Target, a DUF3024 domain-containing protein from Paenibacillaceae: MDDFTKKRIKKIMDKYTENAVPEHVKNQIKISYKIRGKHVTLIEERQGYKSDQWVQMPVAQFRLDKKEWKIYWQDSKGKWHFIDDIEPKEDFETQLKIVDEGHNGLFWG

Starting design, an 81-residue minibinder: PELSEEDYPDSPIAQAFIRVLKKRLEKLKKLGAMSEKDVAKEIIAAGIYRDKFLKKAKGEDKEKIREVFQIYVEILKENIQ

Predicted starting complex, target first:
Amino acid sequence: MDDFTKKRIKKIMDKYTENAVPEHVKNQIKISYKIRGKHVTLIEERQGYKSDQWVQMPVAQFRLDKKEWKIYWQDSKGKWHFIDDIEPKEDFETQLKIVDEGHNGLFWG
Amino acid sequence: PELSEEDYPDSPIAQAFIRVLKKRLEKLKKLGAMSEKDVAKEIIAAGIYRDKFLKKAKGEDKEKIREVFQIYVEILKENIQ
């Protein structure tokens, strides 16, 4: 991913994740992201069950392929699957909105 | 109480929220994470997603989202160890 695209994605995701939860609960739950190569991973971070350690739980992954963003979901075994009924698109914010809205309950669980 | 998509046949958004909550519930059950502290953490986390669904919901669907969440909270409280 070129530096211009990466800076644009970082600006979008910094804004999205900062506003994803109310301030008063940010000490218990956070929404964050990671960029690695052509992959942008959206992450729920919270205190773990039976532990006070923070754990990271992937929500969705956006993969850039030939200028289009594909959306992947993660199954219970940790494997990523392409979502066939979501059209790949060049506009990252459009794809982020689909994940934010949940896509029939596929995300955020 | 139970979460059933069949109770909301005309509300795709309520059905979607039920799917989210059922996935979260199964995760807690698998981990045995059903202490009072665990349930309190989950109510806060799930409440964030309730608010996301409320923002998208229109008209009567808002009331359905609130009802679904209340049922989820009741299920969580009944399963406290």

The binder meets the target with two helices. Helix 1 lies along the target loop from Asn104 to Gly109 and reaches target Met57 and Tyr49. Helix 2 runs past the strand carrying target Glu44, Arg46 and Gln47 toward target Trp108, Asp100 and Glu101. All structures and outcomes here are computed, and none is confirmed by experiment.

Each mutant is made from, and compared with, the best sequence so far, called the working design.

## Mutant 1: L31A

Binder Leu31, in helix 1, rests on target Tyr49 and makes a backbone hydrogen bond to target Lys50. In the prediction, L31A seems not to matter for binding. Alanine keeps both contacts, suggesting that the rest of the leucine adds little. Leu31 stays.

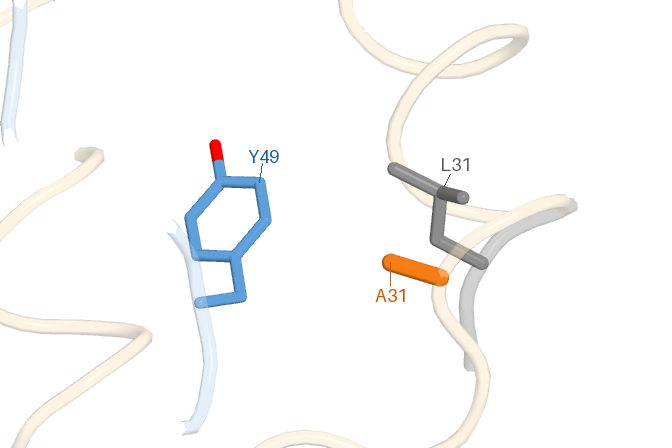
L31A beside target Tyr49, with the old side chain in gray, the new one in orange and the target in blue. In every panel, a dashed line is a polar contact in that particular model; the description keeps to bonds found in a majority of the models.

## Mutant 2: K23W

Binder Lys23, in helix 1, hydrogen-bonds to the backbone of target Gly105 and Leu106 and touches Gly109. The computed call for K23W is that binding is down. The model cannot place this mutant reliably. A bulky ring probably suits this loop less well than a slender chain with a charged tip. Lys23 is retained.

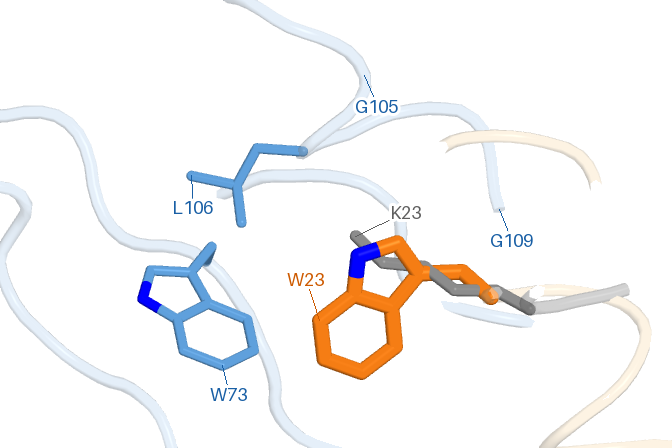
K23W with target Trp73, Gly105, Leu106 and Gly109.

## Mutant 3: Y49D

The binder's own Tyr49, in helix 2, lies against target Glu44 and Trp108 and hydrogen-bonds to Glu44. After Y49D, the binder is expected to lose affinity relative to the working design. No dependable binding geometry emerges. Aspartate removes the ring and would put a negative charge near target Glu44, a likely source of repulsion. The replacement is dropped.

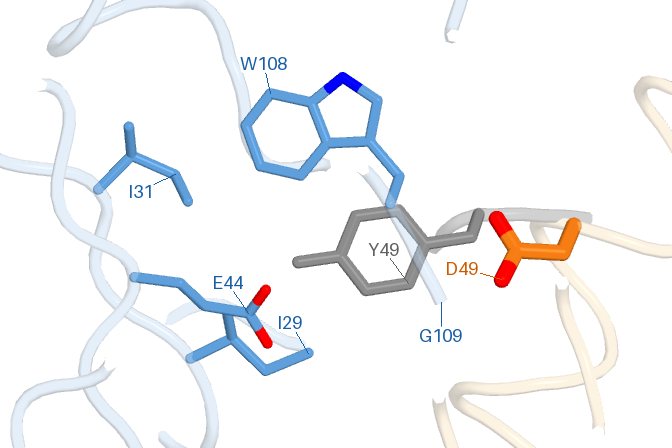
Y49D with target Ile29, Ile31, Glu44 and Trp108.

## Mutant 4: R19Q

Binder Arg19, in helix 1, hydrogen-bonds to the backbone of target Asn104. As modelled, R19Q seems to hurt binding. The complex is too uncertain to read contacts from, but the shorter, neutral glutamine may fail to hold that backbone. Arg19 stays.

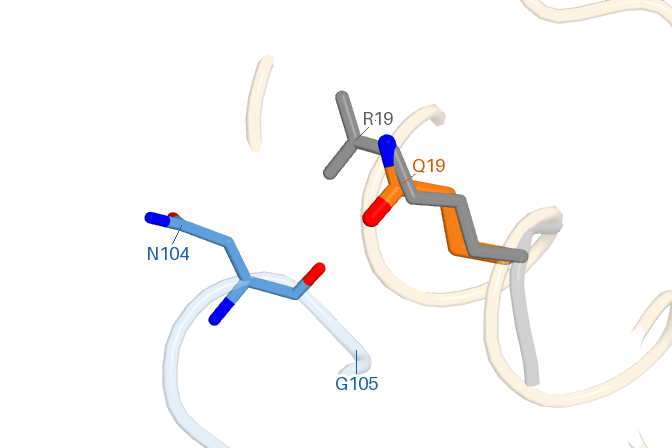
R19Q with target Asn104 and Gly105.

## Mutant 5: P9K

Binder Pro9 sits in a loop and has no lasting contact with the target. The call for P9K is that predicted binding is flat. Lysine finds no partner either, presumably because the position is too far from the interface. The working design is unchanged.

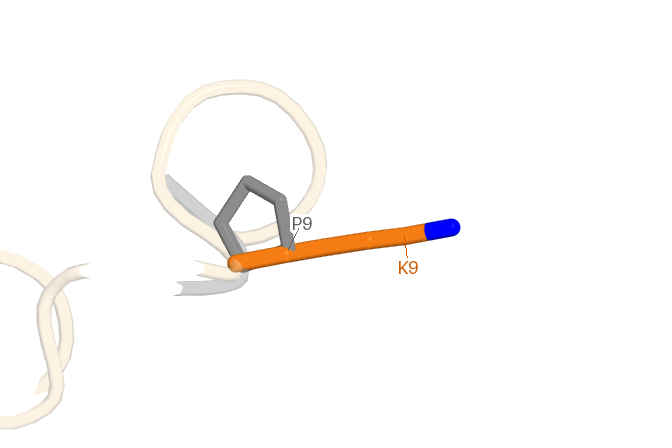
P9K, with no target residue near enough to be drawn.

## Mutant 6: R19Y

Tyrosine now replaces binder Arg19, the partner of the target Asn104 backbone. After R19Y, the model predicts a loss in affinity, and it settles on no clear arrangement of the chains. Since glutamine and tyrosine can both donate hydrogen bonds, the advantage of arginine may lie in its positive charge and flexible reach. Arg19 is kept.

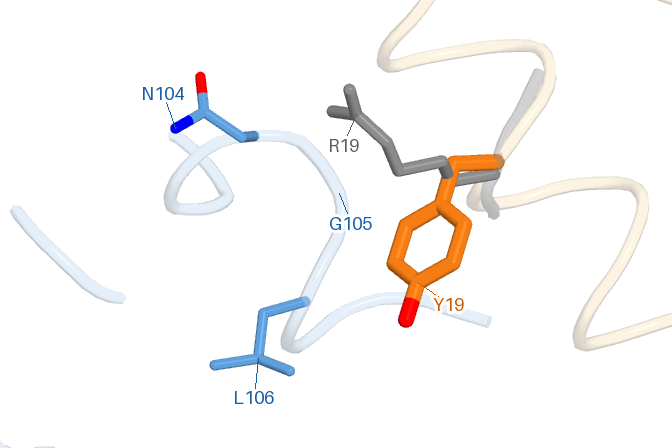
R19Y with target Asn104, Gly105 and Leu106.

## Mutant 7: Y49N

Asparagine replaces binder Tyr49, whose ring contacts target Glu44 and Trp108. Y49N appears to make no real difference to computed binding. Asn49 gives up the tyrosine's interactions and hydrogen-bonds to the backbone of target Trp108. It is about the size of aspartate, which points to charge as the trouble with Y49D. The replacement is not carried forward.

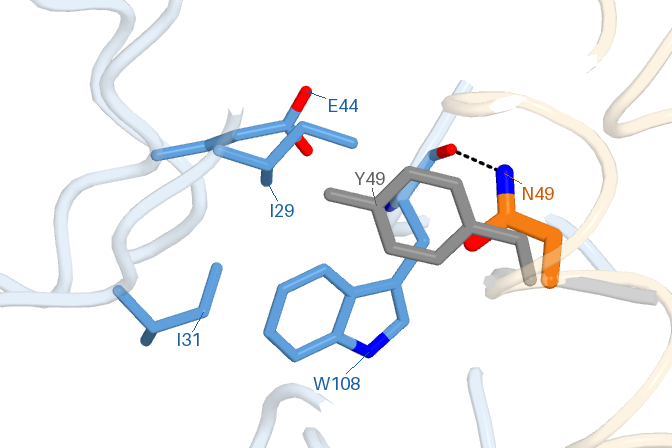
Y49N with target Ile29, Ile31, Glu44 and Trp108.

## Mutant 8: Y49Q

Glutamine takes the place of binder Tyr49 beside target Glu44 and Trp108. For Y49Q, the call is that predicted binding is up. Gln49 leans on target Trp108 and no longer touches Glu44. It avoids the charge of aspartate and reaches farther than asparagine, which may allow this packing, although the contacts do not explain its edge over tyrosine. Y49Q enters the working design.

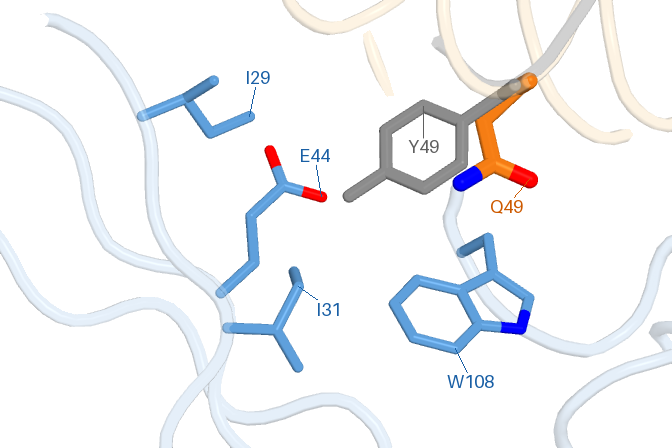
Y49Q with target Ile29, Ile31, Glu44 and Trp108.

## Mutant 9: E42W

Binder Glu42, in helix 2, forms a salt bridge with target Arg46. After E42W, the binder is predicted to show a large loss in affinity, and its position on the target becomes uncertain. Tryptophan cannot supply the countercharge, and its bulk may also crowd the site. Glu42 stays.

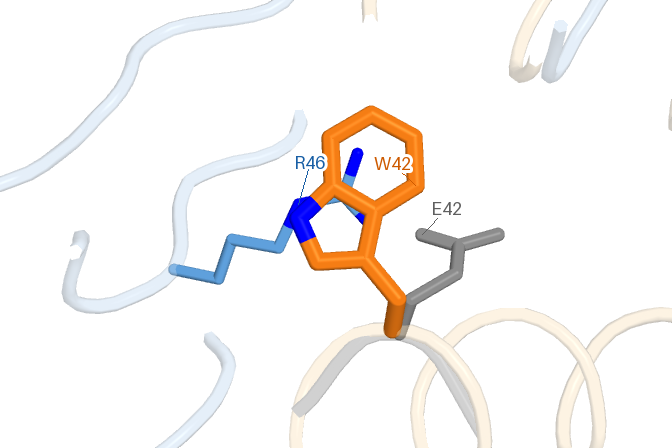
E42W with target Arg46.

## Mutant 10: K52I

Binder Lys52, in helix 2, lies against target Asp100, forming a salt bridge with its side chain and a hydrogen bond to its backbone. K52I seems to hurt modelled binding severely, and no trustworthy complex results. The likely cause is that a short, nonpolar isoleucine can make neither polar interaction. Lys52 is retained.

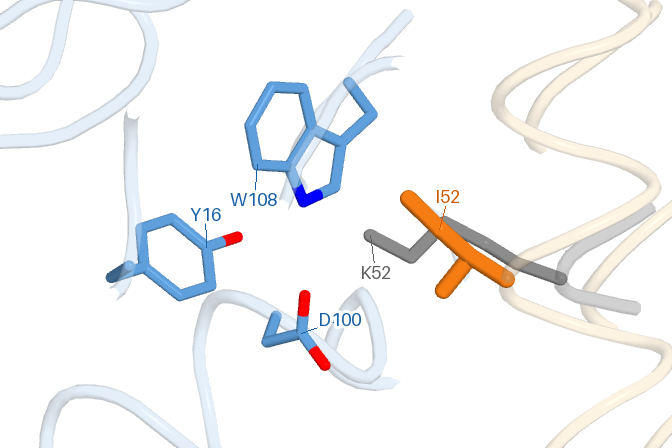
K52I with target Tyr16, Asp100 and Trp108.

## Mutant 11: V20M

Binder Val20, in helix 1, touches target Gly105. The computed call for V20M is that binding is up. Met20 keeps that contact and extends to target Trp108, while binder Lys23 loses its hydrogen bonds to the target loop. Laying a flexible nonpolar chain against the tryptophan apparently outweighs that loss. V20M is carried forward.

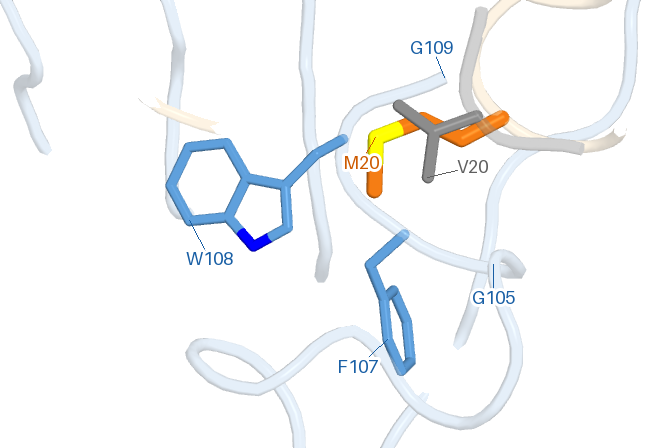
V20M with target Gly105, Phe107, Trp108 and Gly109.

## Mutant 12: K23H

In the working design, binder Lys23 now touches only target Gly109. After K23H, affinity is expected to fall. His23 still meets Gly109, but binder Lys27 comes away from target Met57. Together with K23W, this suggests that the position prefers a flexible, positive side chain to a ring, even without the hydrogen bonds. Lys23 stays.

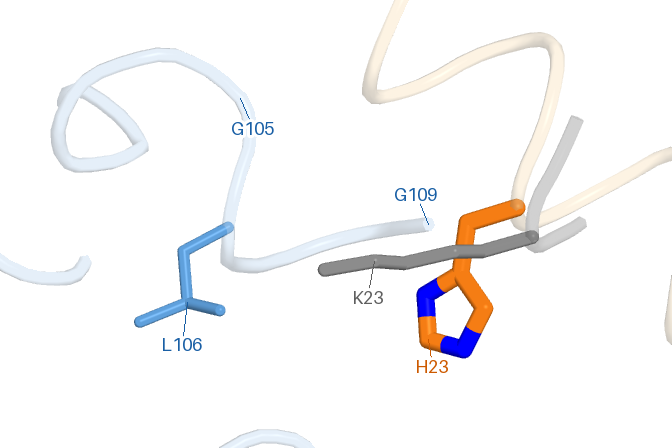
K23H with target Gly105, Leu106 and Gly109.

## Mutant 13: A33L

Binder Ala33, in the loop between helices 1 and 2, touches target Tyr49 in the starting design but has no consistent partner by this stage. In the prediction, A33L seems to help binding. Leu33 reaches Val55 on a target strand, probably adding hydrophobic contact across a gap that alanine cannot span. A33L joins the working design.

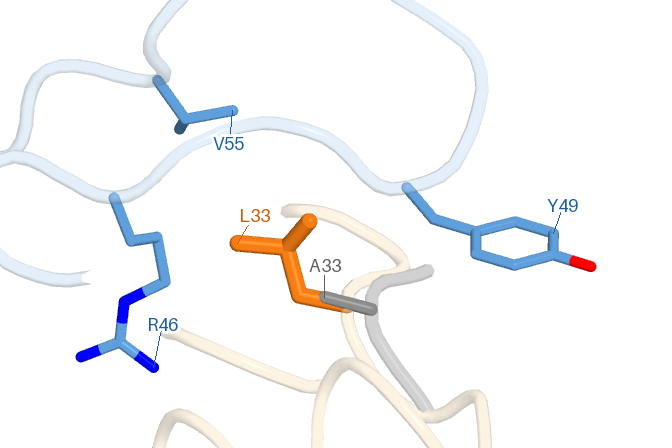
A33L with target Arg46, Tyr49 and Val55.

## Mutant 14: K41I

Binder Lys41, in helix 2, hydrogen-bonds to the backbone of target Gln47. The call for K41I is that modelled binding is up. Ile41 nestles against target Gln28, Ile29 and Arg46, while binder Lys37 now touches and hydrogen-bonds to target Gln47. A branched nonpolar residue seems to fill this spot better, with a nearby lysine taking over the polar role. K41I is kept.

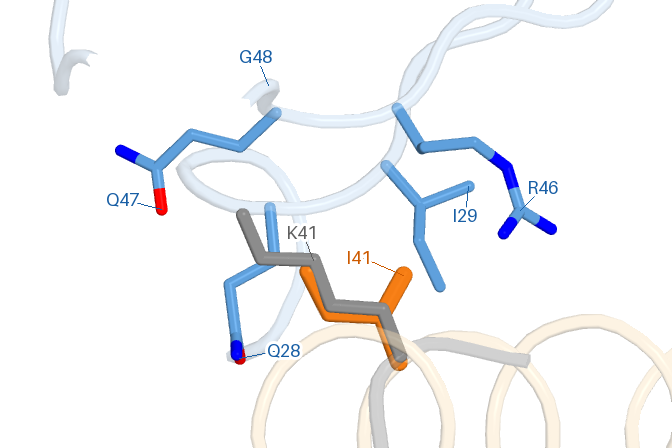
K41I with target Gln28, Ile29, Arg46 and Gln47.

## Mutant 15: M20E

Binder Met20 sits against target Gly105 and Trp108. After M20E, the binder is predicted to have lower affinity than the working design. Glu20 touches the same residues, but some packing is lost elsewhere, including that of binder Arg24 on target Trp108. Partly burying a carboxylate likely carries a cost that valine and methionine avoid. Met20 stays.

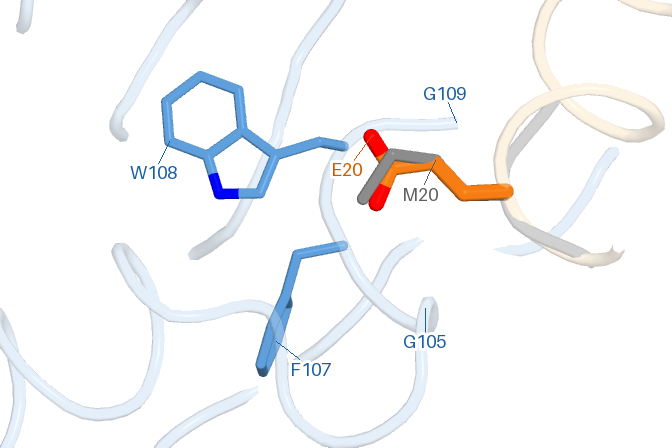
M20E with target Gly105, Phe107, Trp108 and Gly109.

## Mutant 16: R24Y

Binder Arg24, in helix 1, forms a salt bridge with target Glu44, hydrogen-bonds to the Trp108 backbone and rests on Trp108 and Gly109. It also lies near the like charge of target Arg46. R24Y seems not to matter for predicted binding. Tyr24 hydrogen-bonds to target Glu44 and contacts Glu44, Met57, Trp108 and Gly109. Broader packing and less repulsion may offset the missing salt bridge. The working design keeps Arg24.

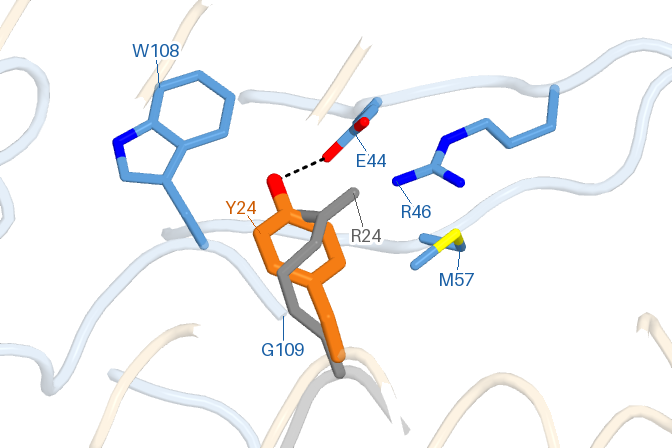
R24Y with target Glu44, Arg46, Met57, Trp108 and Gly109.

## Mutant 17: L31R

Binder Leu31 now lies against target Met57. The computed call for L31R is that binding is flat. Arg31 trades that contact for a hydrogen bond to the backbone of target Gln56, and packing is both gained and lost elsewhere. As with L31A, the side chain here appears to have little influence. Leu31 stays.

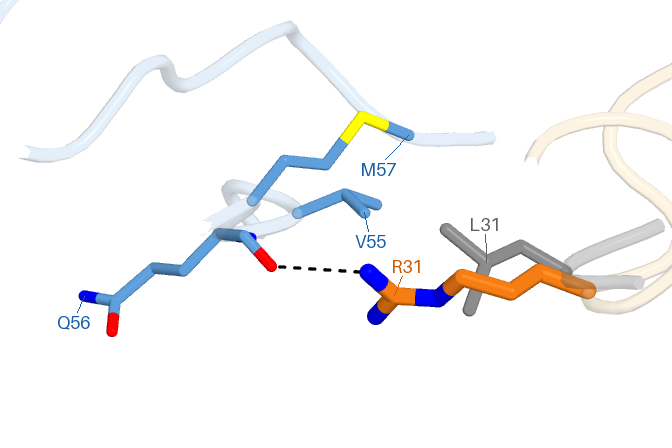
L31R with target Val55, Gln56 and Met57.

## The final design

The best design carries V20M, A33L, K41I and Y49Q: PELSEEDYPDSPIAQAFIRMLKKRLEKLKKLGLMSEKDVAIEIIAAGIQRDKFLKKAKGEDKEKIREVFQIYVEILKENIQ

It is predicted to bind far better than the starting design, and its interface is modelled with confidence.

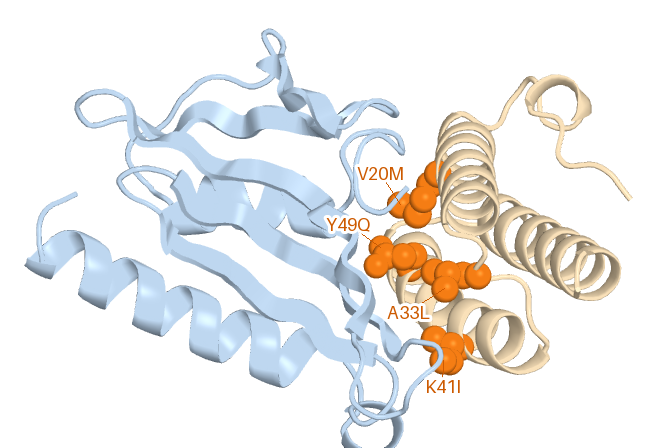
The final complex, with the target in pale blue, the binder in pale orange and the side chains that differ from the start as orange spheres.

## What this target wants from a binder

The predictions favor complementary charges on helix 2, with binder Glu42 facing target Arg46 and binder Lys52 facing target Asp100. The hydrophobic replacements tried at these positions give the largest computed losses. On helix 1, long positive side chains are favored at binder positions 19 and 23, along the target loop from Asn104 to Gly109.

Around these anchors, the predictions favor nonpolar packing: binder Met20 on target Trp108, binder Leu33 on target Val55, and binder Ile41 against target Ile29 and its neighbours. At binder position 49, also beside target Trp108, neutral glutamine fares best of the residues tried. Binder positions 9, 24 and 31 tolerate the replacements tested, though position 24 is well within the interface and may need a large side chain that can hydrogen-bond to target Glu44.

The predictions argue against giving up the charges at binder positions 42 and 52, placing acids at 20 or 49, putting rings at 23, or exchanging binder Arg19 for a neutral residue.